# Designing a minibinder for adenylylsulfate kinase

The target is adenylylsulfate kinase from Gammaproteobacteria, possibly a single domain of it.

Target sequence: MSQAEKSSYWDSFYSSRKRGAPAYPSQFAAFAVNELADVDGVIEFGCGNGRDSEFFAACGFDLLGLDASVEAIELCRSRSAHEHTRYVQCLAGAARDEIKGFLENKRKVAVYARFFLHAIDESEAGAFLDLLSVLLPAQSQVFFEYRTTDDAEQEKIFGTDHYRRYVDHRVMVADIERAGFHVTYQIEGRGLAKFRDEDAKVGRCVALKK

Starting minibinder: DLKEIIKEIAEDYTNPNYLLIGIKWLVYKAKPKNPEIFEELKKIRKEFKEGKITESELRRDLKEIIKKYFK

In silico complex, binder last:
Amino acid sequence: MSQAEKSSYWDSFYSSRKRGAPAYPSQFAAFAVNELADVDGVIEFGCGNGRDSEFFAACGFDLLGLDASVEAIELCRSRSAHEHTRYVQCLAGAARDEIKGFLENKRKVAVYARFFLHAIDESEAGAFLDLLSVLLPAQSQVFFEYRTTDDAEQEKIFGTDHYRRYVDHRVMVADIERAGFHVTYQIEGRGLAKFRDEDAKVGRCVALKK
Amino acid sequence: DLKEIIKEIAEDYTNPNYLLIGIKWLVYKAKPKNPEIFEELKKIRKEFKEGKITESELRRDLKEIIKKYFK
């Protein structure tokens, strides 16, 4: 799928979900805020409508929110009331300069990506991890949550119209470590991302940049 | 919609530490619109944080707020 097709797909996705979008943080964001270790800011990849970004900003963190969808970023910008937030439309592969700018005058940061890694292909995920490894200061944290392979049996809704891949949790943990991170927490299971009548099987990783 | 947010946090947040964070968010959202709900949320959050009520009692109290203010 081309970059333009991926961008168009996410624009359509956010349009179709505008009425049902949650106005409170995800459970993963609630988990992550308790695990942040003296970071100077938060970068969210795949920030969507700003659900979790606005929560981190309300908690007082400098925030950079990145998403490929122009509609999502416009919504974030229209809703944000926090001077220490910045929302930028870009693909993860084009985020180098935005990340570098955000890192100026910061000792370390957290990178947060919820339901992002399963929505990009394996090559893009590898390039994403490599980019973070190159750019992030030592002791920066990464927080990843993604749907895993068992969720594929429930995936007919996503598999018909949308790019996604099924993430093997053990492989993802290994890839994070190979990229130069030390995984400090990982879990795979249900009940972690429960939302109304859905309870996807997900993997979570928290890691430190070496 | 404050009612729906309270309901979903009480039902969907599976860990008491997440509940504590979610209730802090509810307090933030309730203060400008619903001062009575704000005070009740603040009270039950404090009681739970201090160990005076259990996780089950906290979830019950959140649901009782829904019954009291959103019939």

Every structure and every effect on binding described here comes from computation, with no experiment behind it.

## Helix 1 and helix 4

The first variant makes two mutations in the binder's helix 1, E8Q and E11L. Glu8 packs against the target's Tyr24, hydrogen-bonds to it and forms a salt bridge with target Arg196, while Glu11 only grazes target Lys194. Expected affinity stays about the same, so the starting design remains the baseline.

Gln8 keeps only the packing, and Leu11 is as distant from Lys194 as the glutamate was. Binder Asp12 gains a hydrogen bond to Tyr24 but loses its salt bridge with Lys194, and smaller rearrangements spread through the binder's neighboring loop. Gains and losses may roughly cancel.

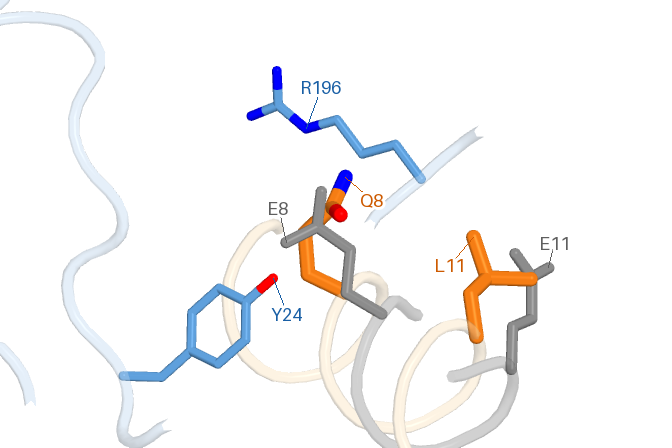
E8Q and E11L beside target Tyr24 and Arg196, with old side chains in gray, new ones in orange and target residues in blue. Dashes in these pictures mark polar contacts in a single prediction; some don't hold up in repeat predictions, and the text doesn't count them.

R60Q changes a residue in binder helix 4 that has no lasting contact with the target. By the model, this variant is about as likely to bind as the baseline, and it is not kept. Its placement on the target is uncertain, so no contacts can be assigned to Gln60.

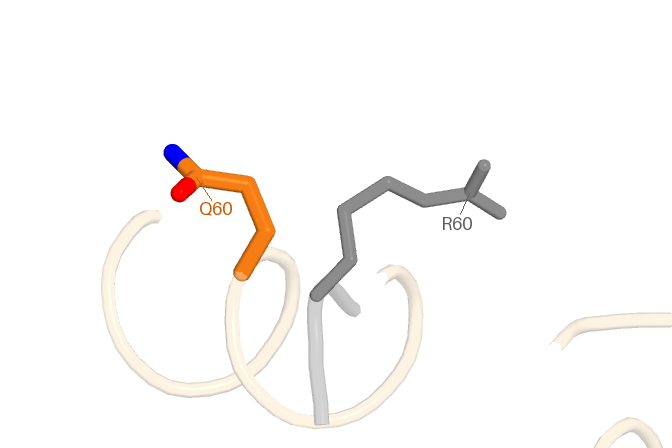
R60Q, with no target residue near enough to be drawn.

## The binder's loop and its flanking helices

T14I and Y18F each remove a hydroxyl group. Binder Thr14, in the loop after helix 1, hydrogen-bonds to target Gln27 through both backbone and side chain, and also to the backbone of target Gly191. Binder Tyr18, in helix 2, lies against the target's Gln27, Ala30 and Phe31 and hydrogen-bonds to its Arg204. The pair is expected to reduce affinity and is dropped.

The model finds no reliable arrangement for this complex. Isoleucine cannot make threonine's side-chain hydrogen bonds, which is a plausible cause, but the effects of the two mutations cannot be separated.

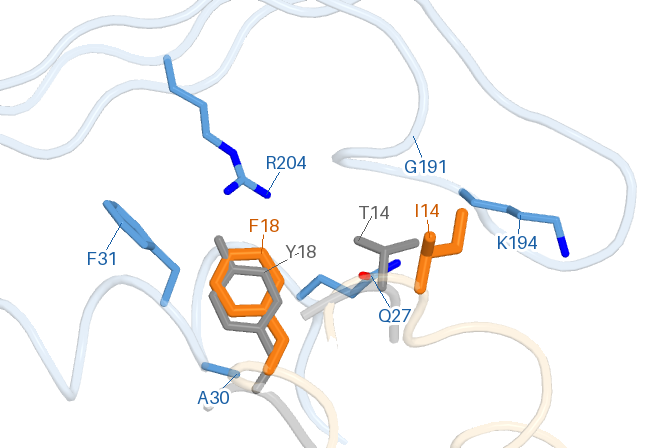
T14I and Y18F near target Gln27, Ala30, Phe31, Gly191 and Arg204.

The next variant combines E8D with Y13F. Binder Glu8 holds target Tyr24 and Arg196 as before. Tyr13, in the binder's loop, rests on target Tyr24 and Gln27 and hydrogen-bonds to the backbone of target Pro25. This variant is more likely to bind, by the model, and becomes the baseline.

Asp8 retains the hydrogen bond and salt bridge and now also packs against Arg196. Phe13 keeps the ring contacts but gives up the bond to Pro25, and binder Ile21 loses contact with target Asn34. The shorter acid may fit more snugly, or the site may prefer a ring without a polar tip. Either mutation could be responsible.

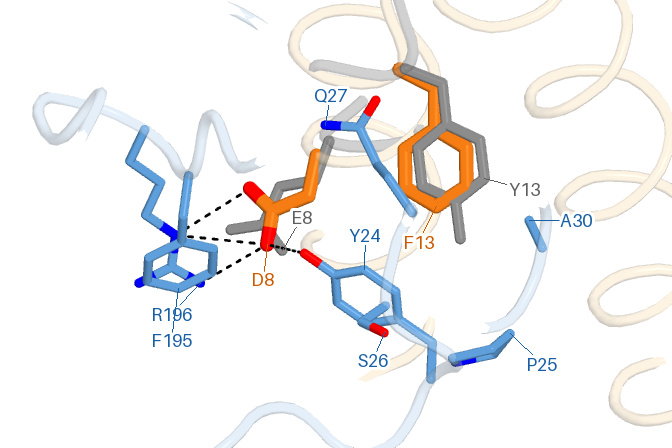
E8D and Y13F among target Tyr24, Pro25, Gln27 and Arg196.

I5D puts an acid in place of a helix 1 isoleucine that leans on target Tyr24. The mutation is expected to enhance affinity and is carried forward. Asp5 still packs against Tyr24, and the only other difference is that binder Tyr18 loses its hydrogen bond to target Arg204, so the contacts do not explain the gain. Aspartate is often favorable near the start of a helix, which might contribute.

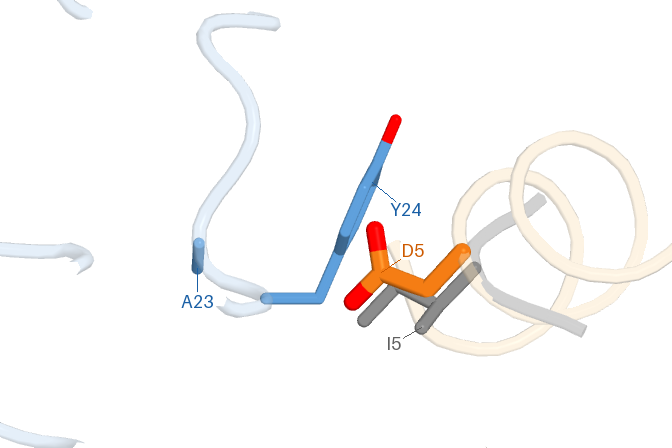
I5D next to target Ala23 and Tyr24.

Y18S removes the ring from binder Tyr18, which in the current baseline packs against target Ala30 and Phe31. The model makes this variant more likely to bind, and it takes over as the baseline. Ser18 only brushes target Gln27, Ala30 and Phe31, but binder Ile21, a turn farther along helix 2, picks up contacts with target Val33 and Asn34. A small side chain at position 18 probably lets the two helices settle together better than a bulky ring does.

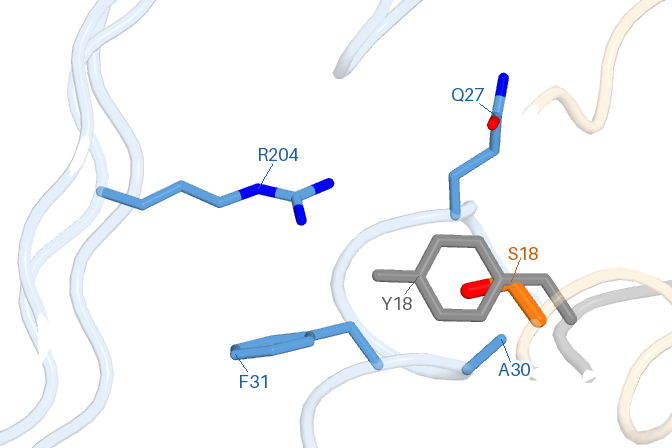
Y18S facing target Gln27, Ala30, Phe31 and Arg204.

F13D replaces the binder's loop phenylalanine, which packs against target Tyr24 and Gln27. It is expected to reduce affinity sharply and is discarded. The variant has no dependable predicted position on the target. Aspartate likely fails to fill the space left by the ring, and burying its charge would mean stripping away water at considerable cost.

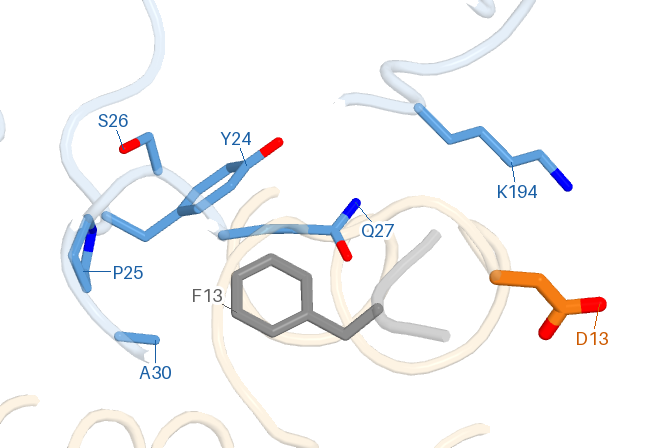
F13D laid onto the baseline's pose, near target Tyr24, Pro25, Ser26 and Gln27.

D5V and F13Q come together in the following variant. Binder Asp5 touches target Tyr24, and binder Phe13 touches both Tyr24 and Gln27. By the model the result is far less likely to bind, and the baseline stands.

Again the binder cannot be placed with confidence. D5V may share the blame, but F13D alone was enough for a large predicted loss, so removal of the ring is the likelier cause. If so, a neutral polar side chain is also a poor substitute at position 13.

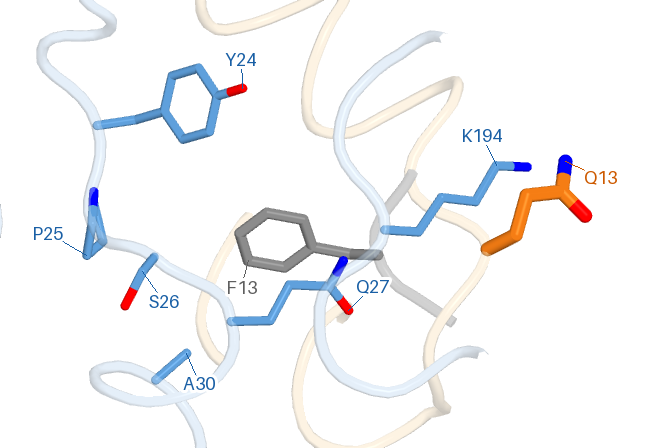
F13Q laid onto the baseline's pose, near target Tyr24, Pro25, Ser26 and Gln27.

N15D adds a negative charge at a binder loop position with no persistent target contact. An enhancement of affinity is expected, and Asp15 joins the baseline.

The backbone of Asp15 now hydrogen-bonds to target Gln27. Nearby, binder Phe13 gains packing against target Ser26, Thr14 against Gly191 and Ser18 against Gln27, while binder Tyr28 loses contact with target Ala58. Because the new bond comes from the backbone, the aspartate probably acts indirectly, perhaps by steadying the loop where it enters helix 2.

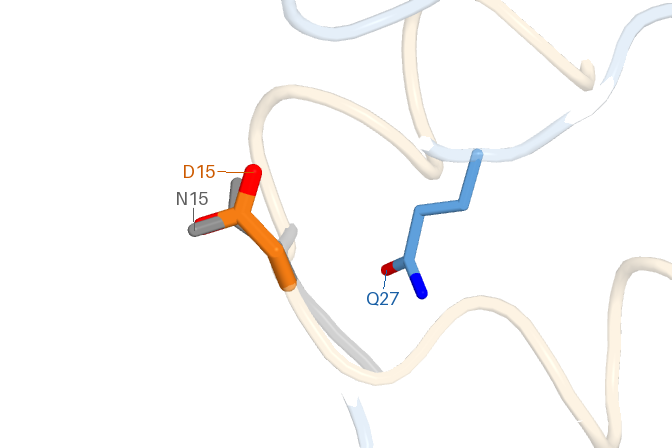
N15D beside target Gln27.

## Along helices 2 and 1

I21V and Y28D both shrink side chains in binder helix 2. Ile21 sits on a patch formed by the target's Ala30, Val33, Asn34 and Phe55, whereas Tyr28 only skims target His82. The variant is more likely to bind, by the model, and both mutations are kept.

Val21 still covers Ala30, Val33 and Phe55 but no longer reaches Asn34, and Asp28 makes no regular contact. Binder Trp25 comes away from Phe55, while binder Thr14 recovers a hydrogen bond to target Gln27. Less bulk along helix 2 may help the loop seat itself, though neither mutation is tested alone.

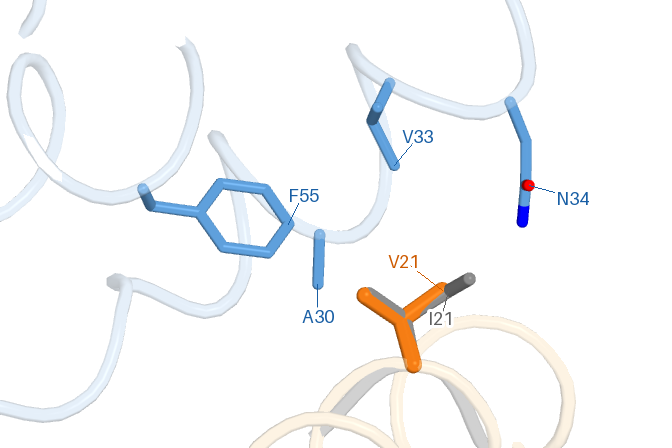
I21V against target Ala30, Val33, Asn34 and Phe55.

E4N neutralizes a glutamate early in binder helix 1 that is only just within reach of target Arg196. Expected affinity hardly moves, and Glu4 stays. Asn4 has no stable contact with the target, which suggests that the original glancing contact contributed little.

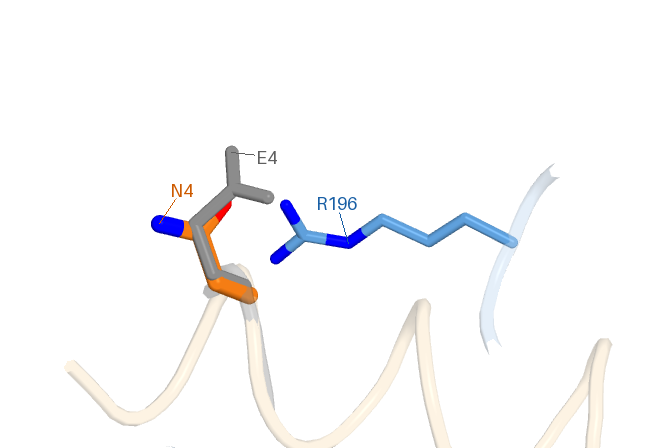
E4N near target Arg196.

N17K introduces a positive charge in binder helix 2, where Asn17 lightly touches target Asn34. The model finds binding neither more nor less likely, so the baseline is unchanged. Lys17 does form a salt bridge with target Glu35, but such a pair at the rim of an interface may gain little over contact with water.

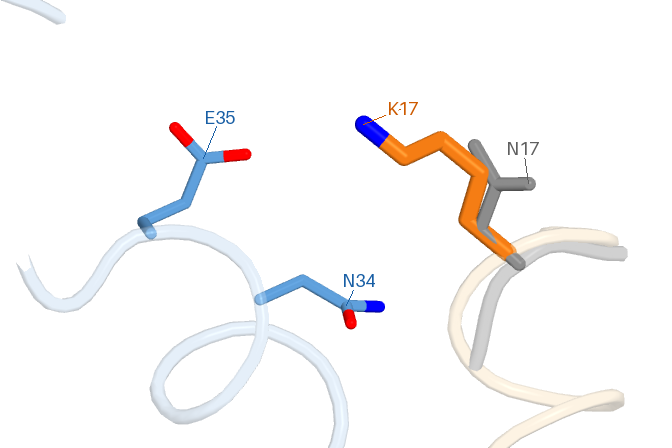
N17K near target Asn34 and Glu35.

D12N removes the charge at the end of binder helix 1. Asp12 packs against target Lys194 and Phe195, hydrogen-bonds to the backbone of target Arg196, and uses its own backbone to bond to target Gln27. No clear effect on affinity is expected, and the mutation is set aside.

Asn12 preserves the packing and the bond to Arg196, although its backbone bond to Gln27 disappears, as does a bond from binder Thr14 to Gln27. Shape and hydrogen bonding seem to matter more than charge at position 12.

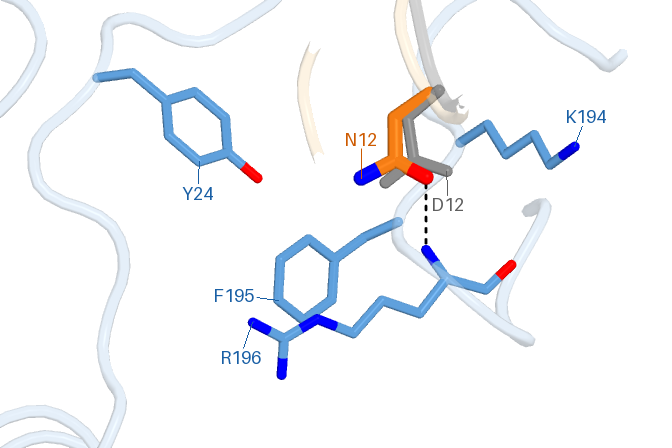
D12N among target Tyr24, Lys194, Phe195 and Arg196.

N17K returns, now with I23V, also in helix 2. Binder Asn17 is in faint contact with target Asn34, and binder Ile23 does not regularly touch the target. This variant is about as likely to bind as the baseline, by the model, and neither mutation is adopted. Val23 stays out of the interface. Lys17 merely brushes Asn34 this time, so its earlier salt bridge with target Glu35 looks unreliable.

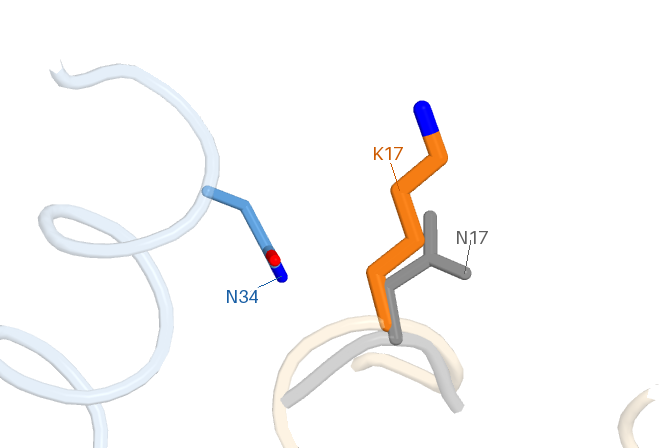
N17K beside target Asn34.

D8N swaps acid for amide at binder Asp8, which packs against target Tyr24 and Arg196, hydrogen-bonds to the former and makes a salt bridge with the latter. Expected affinity is essentially unchanged, and Asp8 is retained.

Asn8 keeps only the packing against Tyr24, and binder Thr14 loses a hydrogen bond to target Gln27. The contacts alone would suggest a penalty. Together with the earlier Gln8 variant, this result implies that the salt bridge is dispensable.

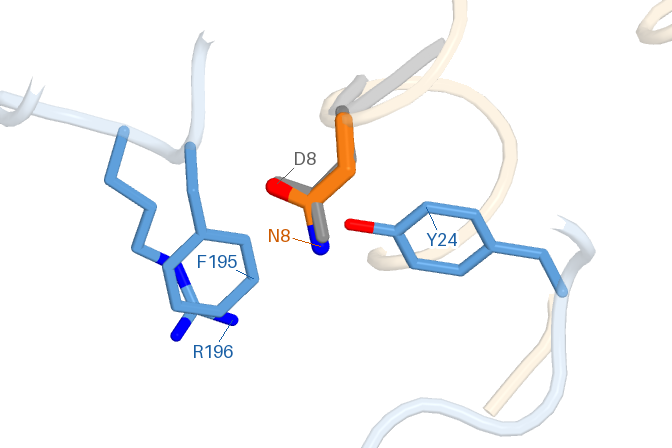
D8N near target Tyr24, Phe195 and Arg196.

E4K reverses the charge of binder Glu4, at the fringe of target Arg196. The model sees no real difference in the likelihood of binding, and the baseline holds. Lys4 packs against Arg196, bringing two positive charges close together. The packing may offset the repulsion, or the position may simply be too peripheral to matter, as E4N also suggests.

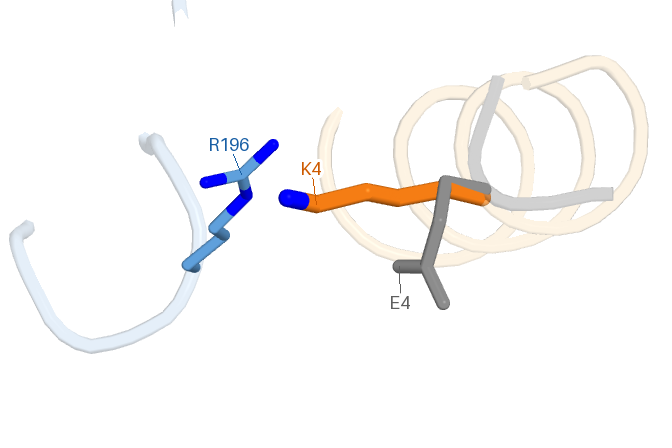
E4K next to target Arg196.

I9W places a large ring system in binder helix 1, where Ile9 packs against target Tyr24. A large reduction in affinity is expected, and the variant is rejected.

Trp9 still touches Tyr24, but the binder shifts on the target. Binder Trp25 gains contacts with target Phe55 and Ala58, while hydrogen bonds from binder Asp8 to Tyr24 and from binder Thr14 to target Gln27 are lost. Tryptophan is probably too large for this spot and pushes the binder out of register.

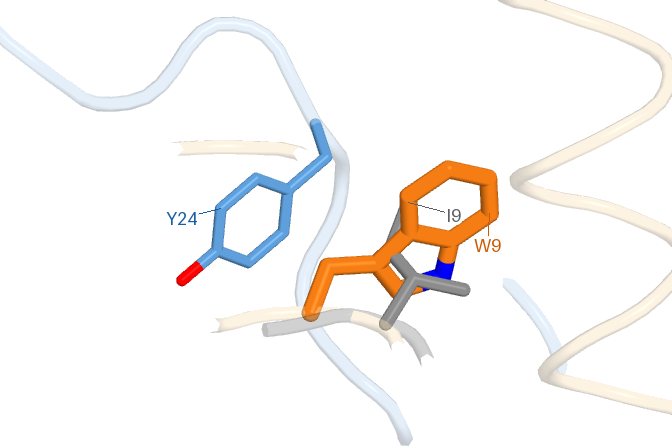
I9W against target Tyr24.

## The resulting interface

The best design overall is the baseline established by I21V and Y28D, which also carries I5D, E8D, Y13F, N15D and Y18S. By the model it is far more likely to bind than the starting design, and its interface is predicted with confidence.

Final minibinder: DLKEDIKDIAEDFTDPNSLLVGIKWLVDKAKPKNPEIFEELKKIRKEFKEGKITESELRRDLKEIIKKYFK

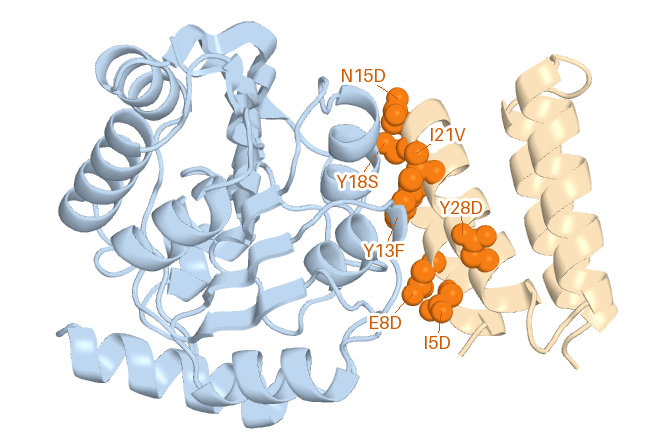
The whole final complex, with the target in pale blue, the binder in pale orange and side chains that differ from the start as orange spheres.

The predictions favor a binder that surrounds target Tyr24 and offers hydrogen bonds to target Gln27. Binder Asp5, Asp8, Ile9, Phe13 and Trp25 all pack around Tyr24. Position 13 appears to need an aromatic ring, and position 9 does far better with isoleucine than with tryptophan. Aspartate is preferred to isoleucine at position 5. Gln27 is held by the binder's backbone at positions 12, 14 and 15 and by the side chain of Thr14, so the predictions support keeping threonine at 14 and aspartate at 15.

Against the target loop from Lys194 to Arg196, short polar side chains suit binder positions 8 and 12, with either acid or amide tolerated. On the target helix bearing Ala30 and Val33, the modelled preference is for a small residue such as serine at binder position 18, alongside a compact hydrophobic one such as valine at 21 that also reaches target Phe55.

Charge changes at binder positions 4 and 17 bring no predicted benefit. The changes to avoid, by the model, are a polar or charged residue in place of the ring at 13, a very bulky residue at 9 and, less certainly, loss of the hydroxyl at 14.